Student: The target is a lactonase family protein from Altererythrobacter sp. BO-6, and the binder is an antibody Fv, numbered sequentially along each chain.

Target: MPSTDVITGSLFVANKRGNSLSLIDLATGEETNRVDSCANPHELATSPDGQHVALACYGGTTVDIFRTGDLSKVKSIELGANARPHGIVWQQDEAIGRDTIFVTAEGRQSAFAIDYPLAPQPDITEISTSQRGSHMIAVSPDGSFAWTMNLGSGTVTLLDTGDARAVRSQEIGIEPEGDFNCAGRLDPLGFGTWFRQSVRARSNDARNS

Starting design: VH: EVQLQESGPSLVKPSQTLSLTCSVTGDIVSHRRWSWIRKFPGNKLEYMGYIEISGSTYYHPSLKSRISITRDTSKNQYYLQLNSVTTEDTATYYCARHPGDYWGQGTSVTVSS VL: DIVLTQSPATLSVTPGDSVSLSCRASQSIDEYLHWYQQKSHESPRLLIKYADIRASGIPSRFSGSGSGTDFTLSINSVETEDFGMYFCQQVYTYHSTFGGGTKLEIK

Computed backbone of the complex, before any changes:
């Protein structure tokens, strides 16, 4: 079996205060490209085929999409006033081959589903969480459900993406006073398992992130 | 159970403005893209334009000088305004949700003196 | 404007036949084409979106294929409720256009 110790590939970094996007070659650890971005960029999501990266433009109202090879910007998707996009996932529905970007909009108490994000006219749907500060998002493997973590309200919201509605919101478990760790990551292979593990671990871990 | 219902006049005189309302239940107007489409006598469909979730509008170039699509989120409605109508604007008008999965029943509008 | 040419204009078939309807675009529109059914006195019904994705609630006897300029809607074993008009729509540009339609009628 080949060794898996060799580090290769690309790392994309959103420079929040520098309003830029960097490309780092993992084999060398060196920055090989940097481009201007929207203001205060936050989370990133790469497309399943690796050809594009989507950027949550927290300082504005858009999701911007760049080509991974040269960091050229190929799209800017407008979400509307006060969107402040943050948590972002780029997923493909394996059954039908549809690409969808899911992104929270902290300023709108919502998440957005952006179907066919590279199409000339993406199909954009806003899904209200009715909770303040919709921040992080995790999506089921088939894209039919999502959870948002709402920092302003201290809740998580289950969304039905097919019906474009919040199913329920519930207070975040037994978090020690004000020390909720938001370091969880989306796992495209195990959304439900990842979410349960992340919730269990946070109830026992009082470190900030 | 998303439902769309067109309402407005069935008869409009030439040179006047046609104003139609689409009332939406089971969905939120500001959360989706909404369109107006019309079907002429002879079964020809024309996509008139749409309003996007941002509030931006896009219109077919042949109508751009006389069409307006607006919305009112408090009433959960969106509107078509078509100025300076002629008898060639006689058609059945539909409101529809993108990507075309829900349509109103259509409203027949005749333009004649 | 992107012109969509549907052929044939009329297709007469017997229930149980399998049929194919053609939509040809005047320029490449990649996969950005929808198919609709419209029966007399009814609103259009979305059948296929983005060339080959069946809309919710649409029977599996309907399928779509194609990309670029040539697109096909297939109906396997036509049923009596399938007779009516069929339209394609390009959604490649913001000023979308429809084809002229194909009438599917009983022989």
């Amino acid at each position: 079996m080949p060794s898996t110790d060799v580090i290769t590939g690309s790392l994309f970094v959103a420079n929040k205060r520098g309003n830029s996007l960097s490309l780092i070659d993992l084999a060398t650890g060196e920055e090989t490209n940097r481009v201007d971005s929207c203001a205060n960029p936050h989370e990133l999501a790469t497309s399943p085929d690796g050809q594009h990266v989507a950027l949550a433009c927290y300082g504005g109202t858009t999701v911007d999409i760049f080509r991974t090879g040269d960091l050229s910007k190929v799209k800017s998707i407008e979400l509307g006033a006060n969107a402040r996009p943050h948590g972002i996932v780029w997923q493909q529905d394996e059954a039908i081959g549809r690409d969808t970007i899911f992104v929270t909009a902290e300023g709108r108490q919502s998440a957005f589903a952006i179907d066919y994000p590279l199409a000339p006219q993406p199909d954009i749907t806003e899904i209200s969480t009715s909770q303040r500060g919709s921040h992080m998002i995790a999506v089921s493997p088939d894209g039919s459900f999502a959870w948002t973590m709402n920092l302003g309200s201290g809740t998580v919201t289950l969304l039905d993406t097919g019906d474009a509605r919040a199913v329920r919101s519930q207070e975040i478990g037994i978090e020690p006073e004000g020390d909720f760790n938001c370091a969880g990551r989306l796992d495209p292979l195990g959304f439900g398992t990842w979410f349960r593990q992340s919730v269990r671990a946070r109830s026992n871990d009082a470190r900030n992130s | 159970e998303v439902q769309l219902q067109e309402s407005g006049p069935s008869l409009v005189k030439p040179s006047q403005t046609l104003s139609l309302t689409c009332s939406v239940t089971g969905d939120i107007v500001s959360h989706r893209r909404w369109s107006w489409i019309r079907k002429f006598p002879g079964n020809k469909l024309e996509y008139m334009g749409y309003i996007e979730i941002s509030g931006s509008t896009y219109y077919h170039p042949s109508l751009k000088s006389r069409i307006s699509i607006t919305r009112d989120t408090s009433k959960n409605q969106y509107y078509l305004q078509l100025n300076s109508v002629t008898t060639e604007d006689t058609a059945t008008y539909y409101c529809a949700r993108h990507p075309g999965d829900y349509w109103g029943q259509g409203t027949s509008v005749t333009v004649s003196s | 404007d992107i012109v969509l040419t549907q052929s044939p204009a009329t297709l007469s078939v017997t229930p149980g036949d399998s049929v194919s309807l053609s939509c040809r675009a005047s320029q490449s529109i990649d996969e950005y084409l929808h198919w609709y059914q419209q029966k007399s006195h009814e609103s259009p019904r979305l059948l296929i979106k983005y060339a080959d994705i069946r809309a919710s609630g649409i029977p599996s006897r309907f399928s779509g294929s194609g990309s670029g300029t040539d697109f096909t809607l297939s109906i396997n074993s036509v049923e009596t409720e399938d007779f009516g008009m069929y339209f394609c729509q390009q959604v490649y540009t913001y000023h979308s256009t429809f084809g002229g339609g194909t009438k599917l009628e009983i022989k």

How does the antibody sit?

Tutor: Every effect we discuss comes from comparing computed models, so structures and outcomes alike are predictions, not measurements. The antibody lies along a target loop that runs into a strand. On the strand, heavy-chain His31 hydrogen-bonds to Glu126, Arg32 hydrogen-bonds to Thr125, and His98 rests against Asp123. Heavy-chain Ile53 covers the target's Phe112 and Ile124. In the loop, heavy-chain Arg33 bonds to the backbone of Pro122, and heavy-chain Tyr50 to Gln121. Light-chain Tyr32 lies against the target's Ala119 and Pro120, light-chain Tyr92 against Pro120, and light-chain Tyr50 and Ile53 against Tyr116.

Student: Does changing heavy-chain Ile53 to Val help or hurt?

Tutor: It is predicted to help, and this mutant becomes the current lead. In CDR-H2, isoleucine touches the target's Phe112 and Ile124, while valine keeps Ile124 in this model. A smaller branched side chain may fit this hydrophobic patch more comfortably, though the contacts alone don't explain the gain.

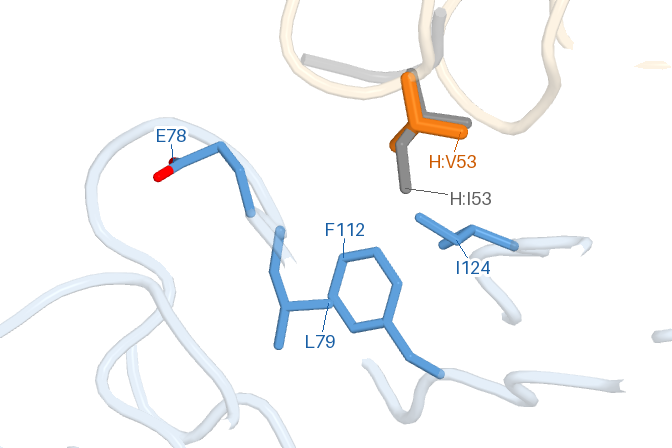
Heavy-chain Ile53 (gray) to Val (orange), with target Glu78, Leu79, Phe112 and Ile124 in blue. In every panel, a dashed line is a polar contact in that particular model; some don't hold up in repeat predictions, and the text doesn't count them.

Student: Could light-chain Tyr92 to Gly cost the binder some of its grip?

Tutor: No, the predicted grip tightens, and this becomes the current lead, with both substitutions. Glycine only grazes the target's Pro120, where the CDR-L3 tyrosine used to rest, and light-chain Val91 loses a backbone hydrogen bond to the target's Gln121. Those losses can't account for an improvement; perhaps less bulk or a freer backbone lets the loop settle.

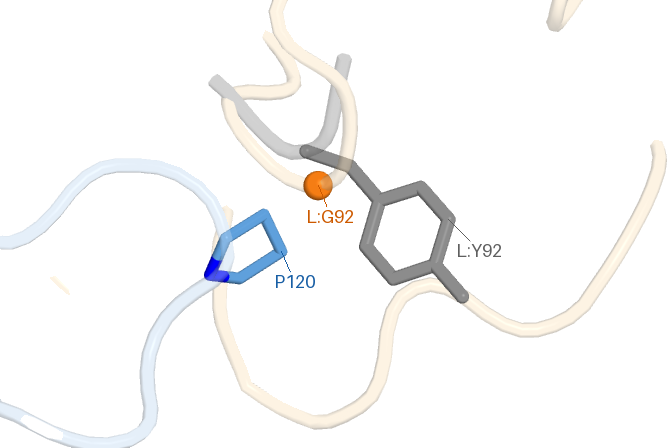
Light-chain Tyr92 to Gly, beside target Pro120.

Student: If light-chain Tyr32 became Trp, would binding suffer?

Tutor: Yes, modelled binding suffers, so tyrosine stays. At this CDR-L1 position, tryptophan keeps the contacts with the target's Ala119 and Pro120 and also reaches Leu118. The larger ring may fit the loop less well despite touching more of it.

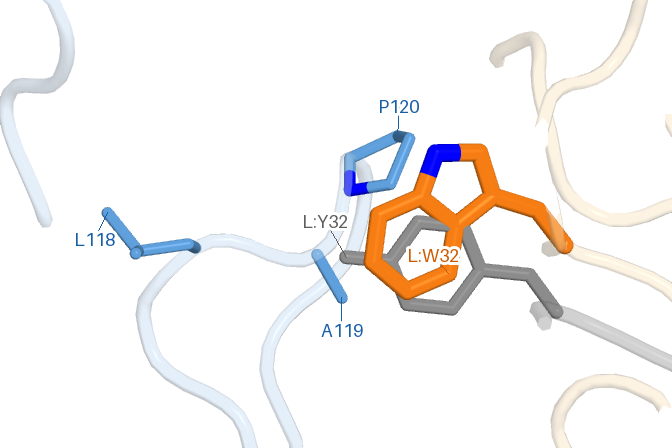
Light-chain Tyr32 to Trp, with target Leu118, Ala119 and Pro120.

Student: Does light-chain Tyr32 to Glu reduce affinity?

Tutor: Yes, predicted affinity falls sharply, and the current lead stands. The mutant has no reliable placement on the target, so its contacts are unknown. A carboxylate is probably a poor replacement for a ring lying against the target's nonpolar Ala119 and Pro120.

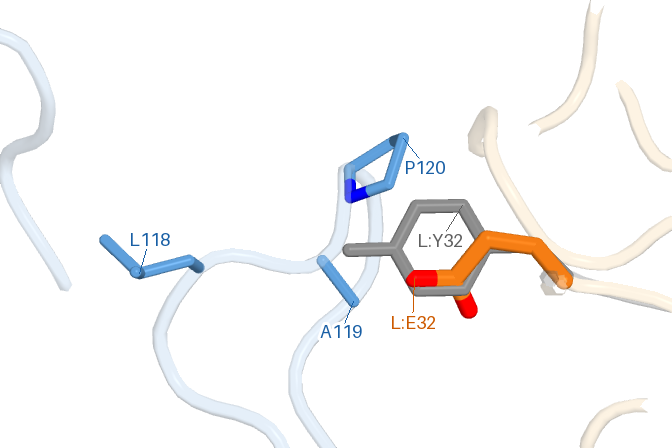
Light-chain Tyr32 to Glu, laid onto the earlier design's pose, with target Leu118, Ala119 and Pro120.

Student: Does light-chain Tyr32 to Ile help or hurt?

Tutor: It hurts badly in the prediction and is dropped. Again, it is unclear where the antibody sits. Isoleucine is hydrophobic but has no flat face, which suggests that the target's Ala119 and Pro120 need a particular shape as well as a nonpolar partner.

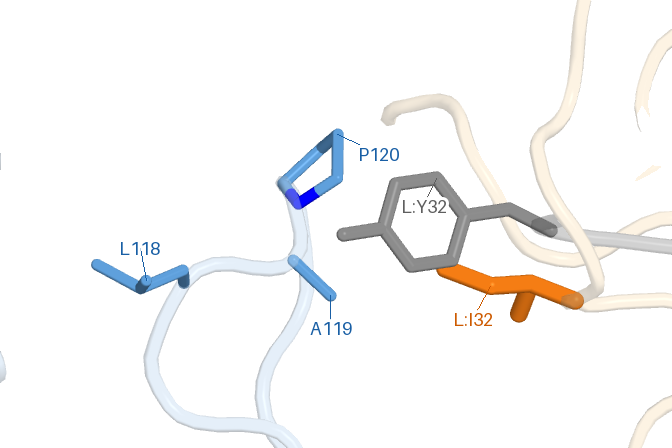
Light-chain Tyr32 to Ile, near target Leu118, Ala119 and Pro120.

Student: Could heavy-chain Val53 to Ala loosen the grip?

Tutor: Yes, the computed grip loosens greatly, so valine stays. In the current lead, valine touches both Phe112 and Ile124 of the target; with alanine, no dependable pose emerges. A lone methyl group probably leaves the patch underfilled, making valine the best size of those tried.

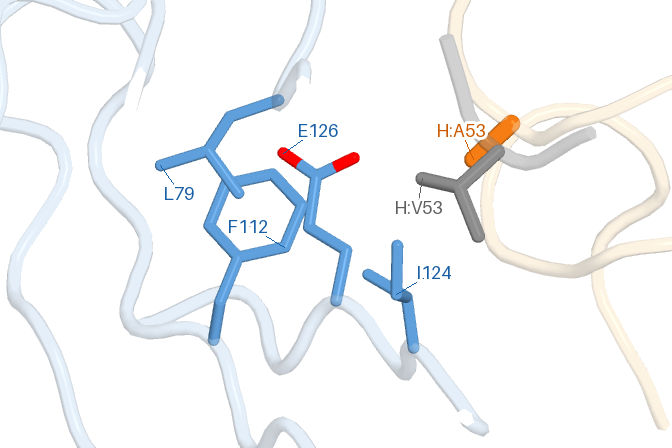
Heavy-chain Val53 to Ala, with target Leu79, Phe112, Ile124 and Glu126.

Student: With heavy-chain Pro99 changed to Gly, would binding suffer?

Tutor: Yes, it is expected to suffer greatly, and proline is kept. Proline only brushes the target's Asp123, and glycine makes no lasting contact. So small a loss hardly explains the result. Proline's rigidity may hold CDR-H3 in shape and position the neighbouring heavy-chain His98.

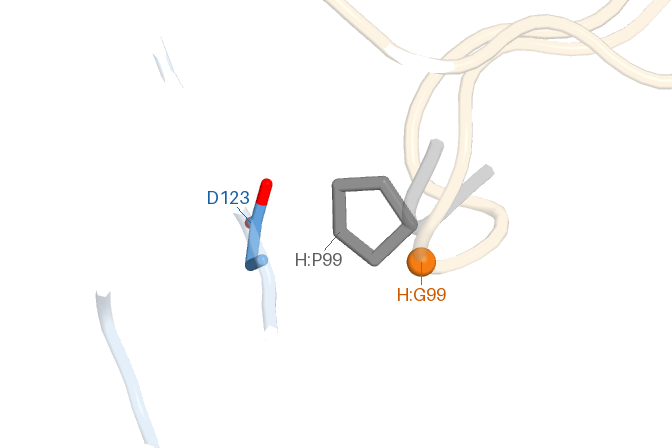
Heavy-chain Pro99 to Gly, beside target Asp123.

Student: Does light-chain Tyr32 to Lys lower affinity?

Tutor: Yes, modelled affinity drops steeply, and the substitution is discarded. The tyrosine's fit against the target's Ala119 and Pro120 gives way to an uncertain pose. A flexible, positively charged side chain appears to suit this nonpolar spot no better than a negative one.

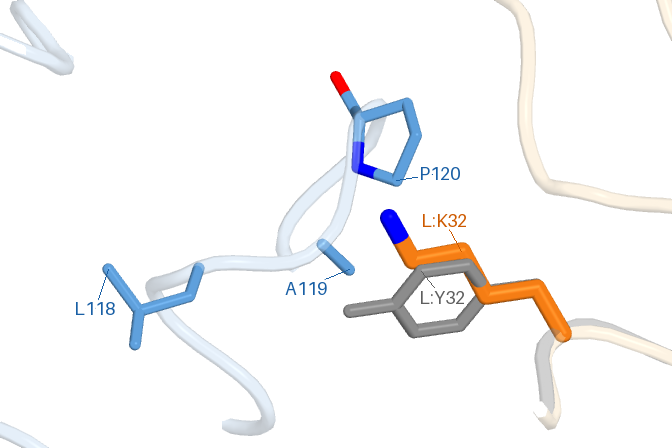
Light-chain Tyr32 to Lys, laid onto the earlier design's pose, with target Leu118, Ala119 and Pro120.

Student: Does heavy-chain Arg32 to Gly help or hurt?

Tutor: It is predicted to hurt, so arginine remains. Glycine gives up both the hydrogen bond and the packing with the target's Thr125, and the antibody shifts. Heavy-chain His31 leaves the target's Glu126 to bond with and rest against Arg108, while heavy-chain Arg33 gains a bond to the target's Glu78 backbone. The new contacts apparently don't compensate, suggesting that heavy-chain Arg32 anchors CDR-H1 along the strand.

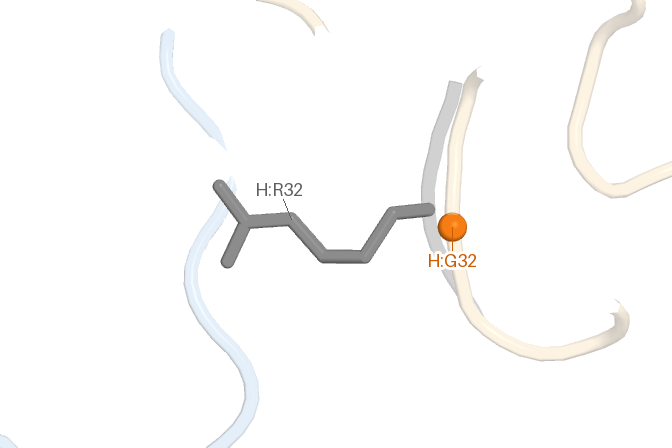
Heavy-chain Arg32 to Gly, with the old binder laid onto the new pose and no target residue close enough to draw.

Student: Could light-chain Tyr32 to Arg weaken the grip?

Tutor: Yes, the predicted grip weakens severely, and the current lead is unchanged. No trustworthy pose remains to inspect. Arginine has a flat tip, but it is charged and sits on a flexible chain, so it probably can't replace the ring on the target's Ala119 and Pro120.

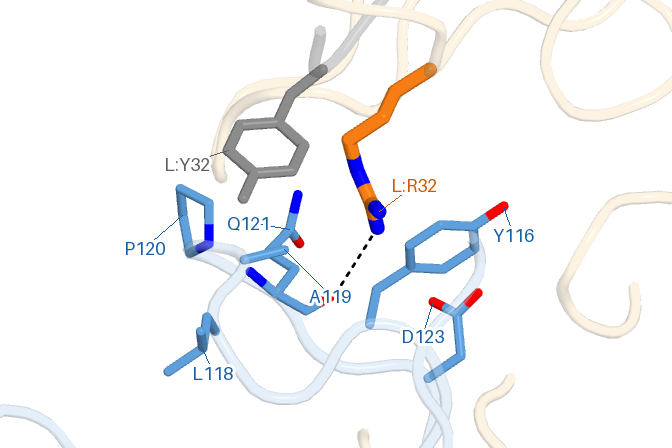
Light-chain Tyr32 to Arg, with target Tyr116, Leu118, Ala119, Pro120, Gln121 and Asp123.

Student: If light-chain Tyr32 became Leu, would binding suffer?

Tutor: Yes, computed binding suffers heavily, so tyrosine stays. As with isoleucine, the antibody's position is unresolved. Only tryptophan, the other aromatic tried here, keeps a clear pose on the target's Ala119 and Pro120. That fits the general tendency of aromatic rings to stack against proline.

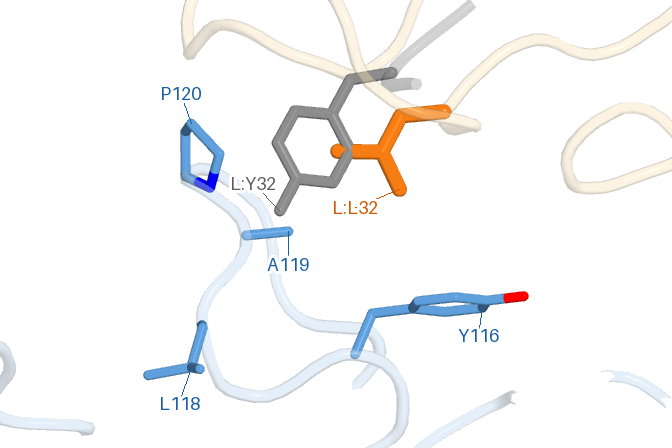
Light-chain Tyr32 to Leu, with target Tyr116, Leu118, Ala119 and Pro120.

Student: Does heavy-chain Arg33 to Gln reduce affinity?

Tutor: No, predicted affinity rises, and this mutant becomes the current lead. In CDR-H1, arginine bonds to the target's Gln121 and the backbone of Pro122. Glutamine gives up the former, keeps the latter and nestles against Ile124. Heavy-chain His98 now also bonds to the backbone of the target's Gln121 and rests against that residue. The shorter, neutral side chain may leave room for this closer fit.

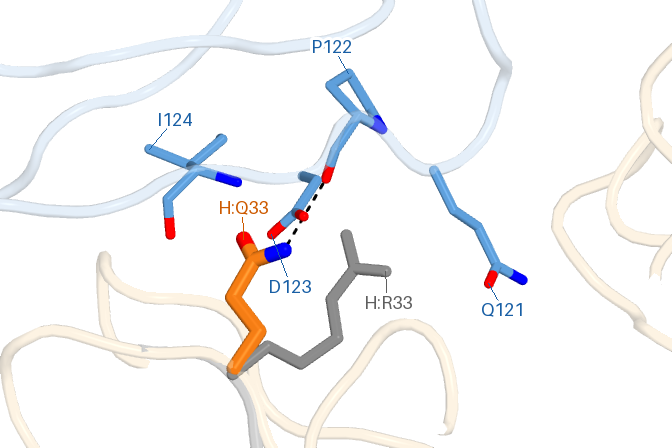
Heavy-chain Arg33 to Gln, with target Gln121, Pro122, Asp123 and Ile124.

Student: Does light-chain His95 to Ser help or hurt?

Tutor: Neither, according to the prediction, so histidine stays. Neither side chain at this CDR-L3 position touches the target consistently, which probably explains the indifference.

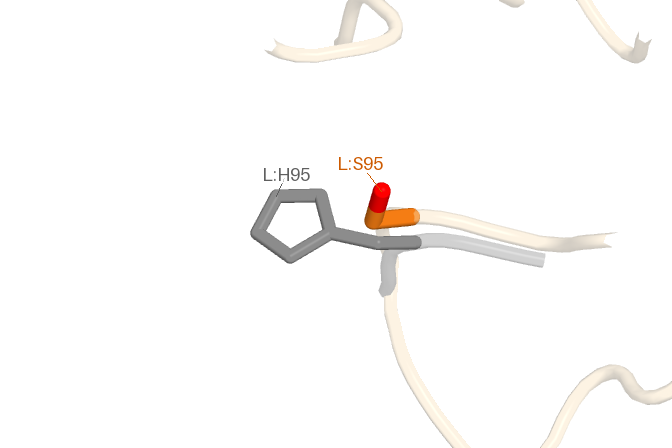
Light-chain His95 to Ser, with no target residue close enough to draw.

Student: Could light-chain Thr93 to Glu cost some grip?

Tutor: No, the modelled grip stays about the same, and threonine is retained. In CDR-L3, threonine makes a backbone hydrogen bond with the target's Gln121, whereas glutamate merely skims Pro120 and Gln121. That bond seems dispensable, and the added charge finds no evident partner.

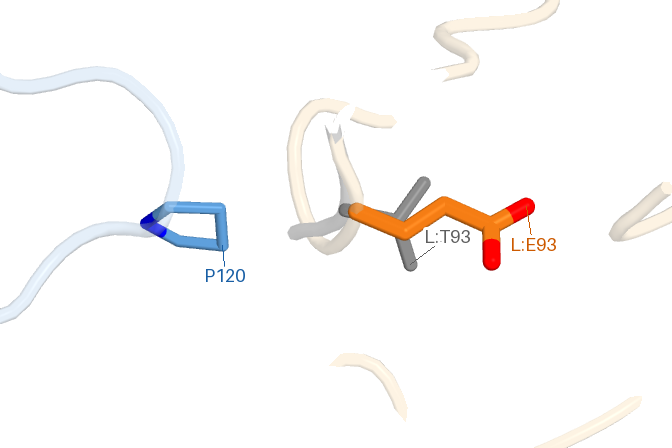
Light-chain Thr93 to Glu, beside target Pro120.

Student: With light-chain Ile53 changed to Val, would binding suffer?

Tutor: No, it is expected to hold steady, and the substitution isn't carried forward. In the current lead, this CDR-L2 isoleucine only brushes the target's Ile96 and Tyr116, while valine settles against Ile96. One modest hydrophobic contact appears to be as good as another here.

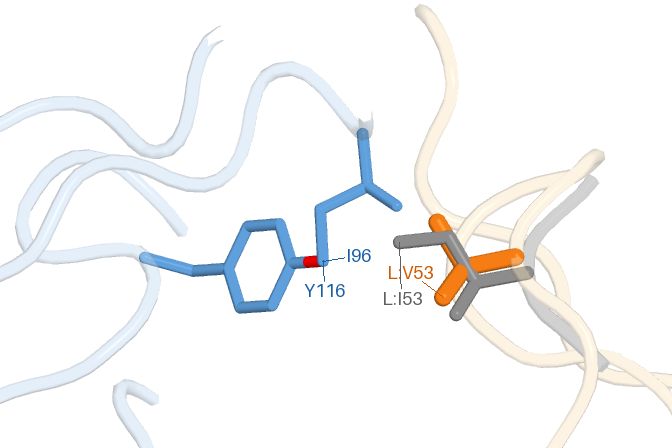
Light-chain Ile53 to Val, with target Ile96 and Tyr116.

Student: Does light-chain Val91 to Leu reduce affinity?

Tutor: No, predicted affinity is about level, so valine stays. Both side chains at this CDR-L3 position make only glancing contact with the target's Pro120 and Gln121, and the extra carbon seems to add nothing.

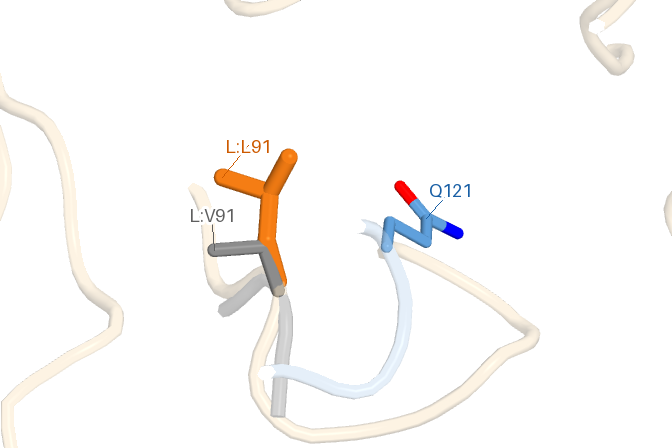
Light-chain Val91 to Leu, beside target Gln121.

Student: Which design comes out best overall?

Tutor: The one combining heavy-chain Ile53 to Val, light-chain Tyr92 to Gly and heavy-chain Arg33 to Gln. It is predicted to bind far better than the starting design, and its modelled interface is confident.

Final design: VH: EVQLQESGPSLVKPSQTLSLTCSVTGDIVSHRQWSWIRKFPGNKLEYMGYIEVSGSTYYHPSLKSRISITRDTSKNQYYLQLNSVTTEDTATYYCARHPGDYWGQGTSVTVSS VL: DIVLTQSPATLSVTPGDSVSLSCRASQSIDEYLHWYQQKSHESPRLLIKYADIRASGIPSRFSGSGSGTDFTLSINSVETEDFGMYFCQQVGTYHSTFGGGTKLEIK

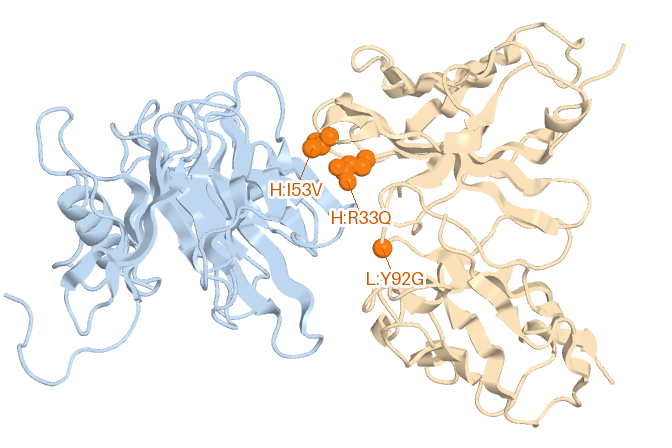
The whole final complex, with the target pale blue, the binder pale orange and the side chains that differ from the start as orange spheres.

Student: So what does this target want from a binder?

Tutor: The predictions favor a binder that follows the target from Ala119 to Glu126. On the strand, they favor keeping heavy-chain His31 bonded to the backbone of Glu126 and heavy-chain Arg32 on Thr125, with a small branched hydrophobe, heavy-chain Val53, over Phe112 and Ile124. Where strand meets loop, they favor a neutral hydrogen-bonding side chain, heavy-chain Gln33, at the Pro122 backbone. Heavy-chain His98 lies against Gln121 and Asp123, probably supported by the rigid heavy-chain Pro99.

On the loop, they favor a tyrosine ring at light-chain 32 against Ala119 and Pro120, and glycine over tyrosine at light-chain 92. Light-chain Tyr94 also meets Pro120 and Gln121, heavy-chain Tyr50 meets Gln121, and light-chain Tyr50 meets Tyr116, though none of these is tested by substitution. Light-chain 53, 91, 93 and 95 tolerate the changes tried.

The predictions argue against charged or aliphatic side chains at light-chain 32, and less strongly against tryptophan there. They also disfavor shrinking heavy-chain 53 to alanine, or placing glycine at heavy-chain 32 or 99.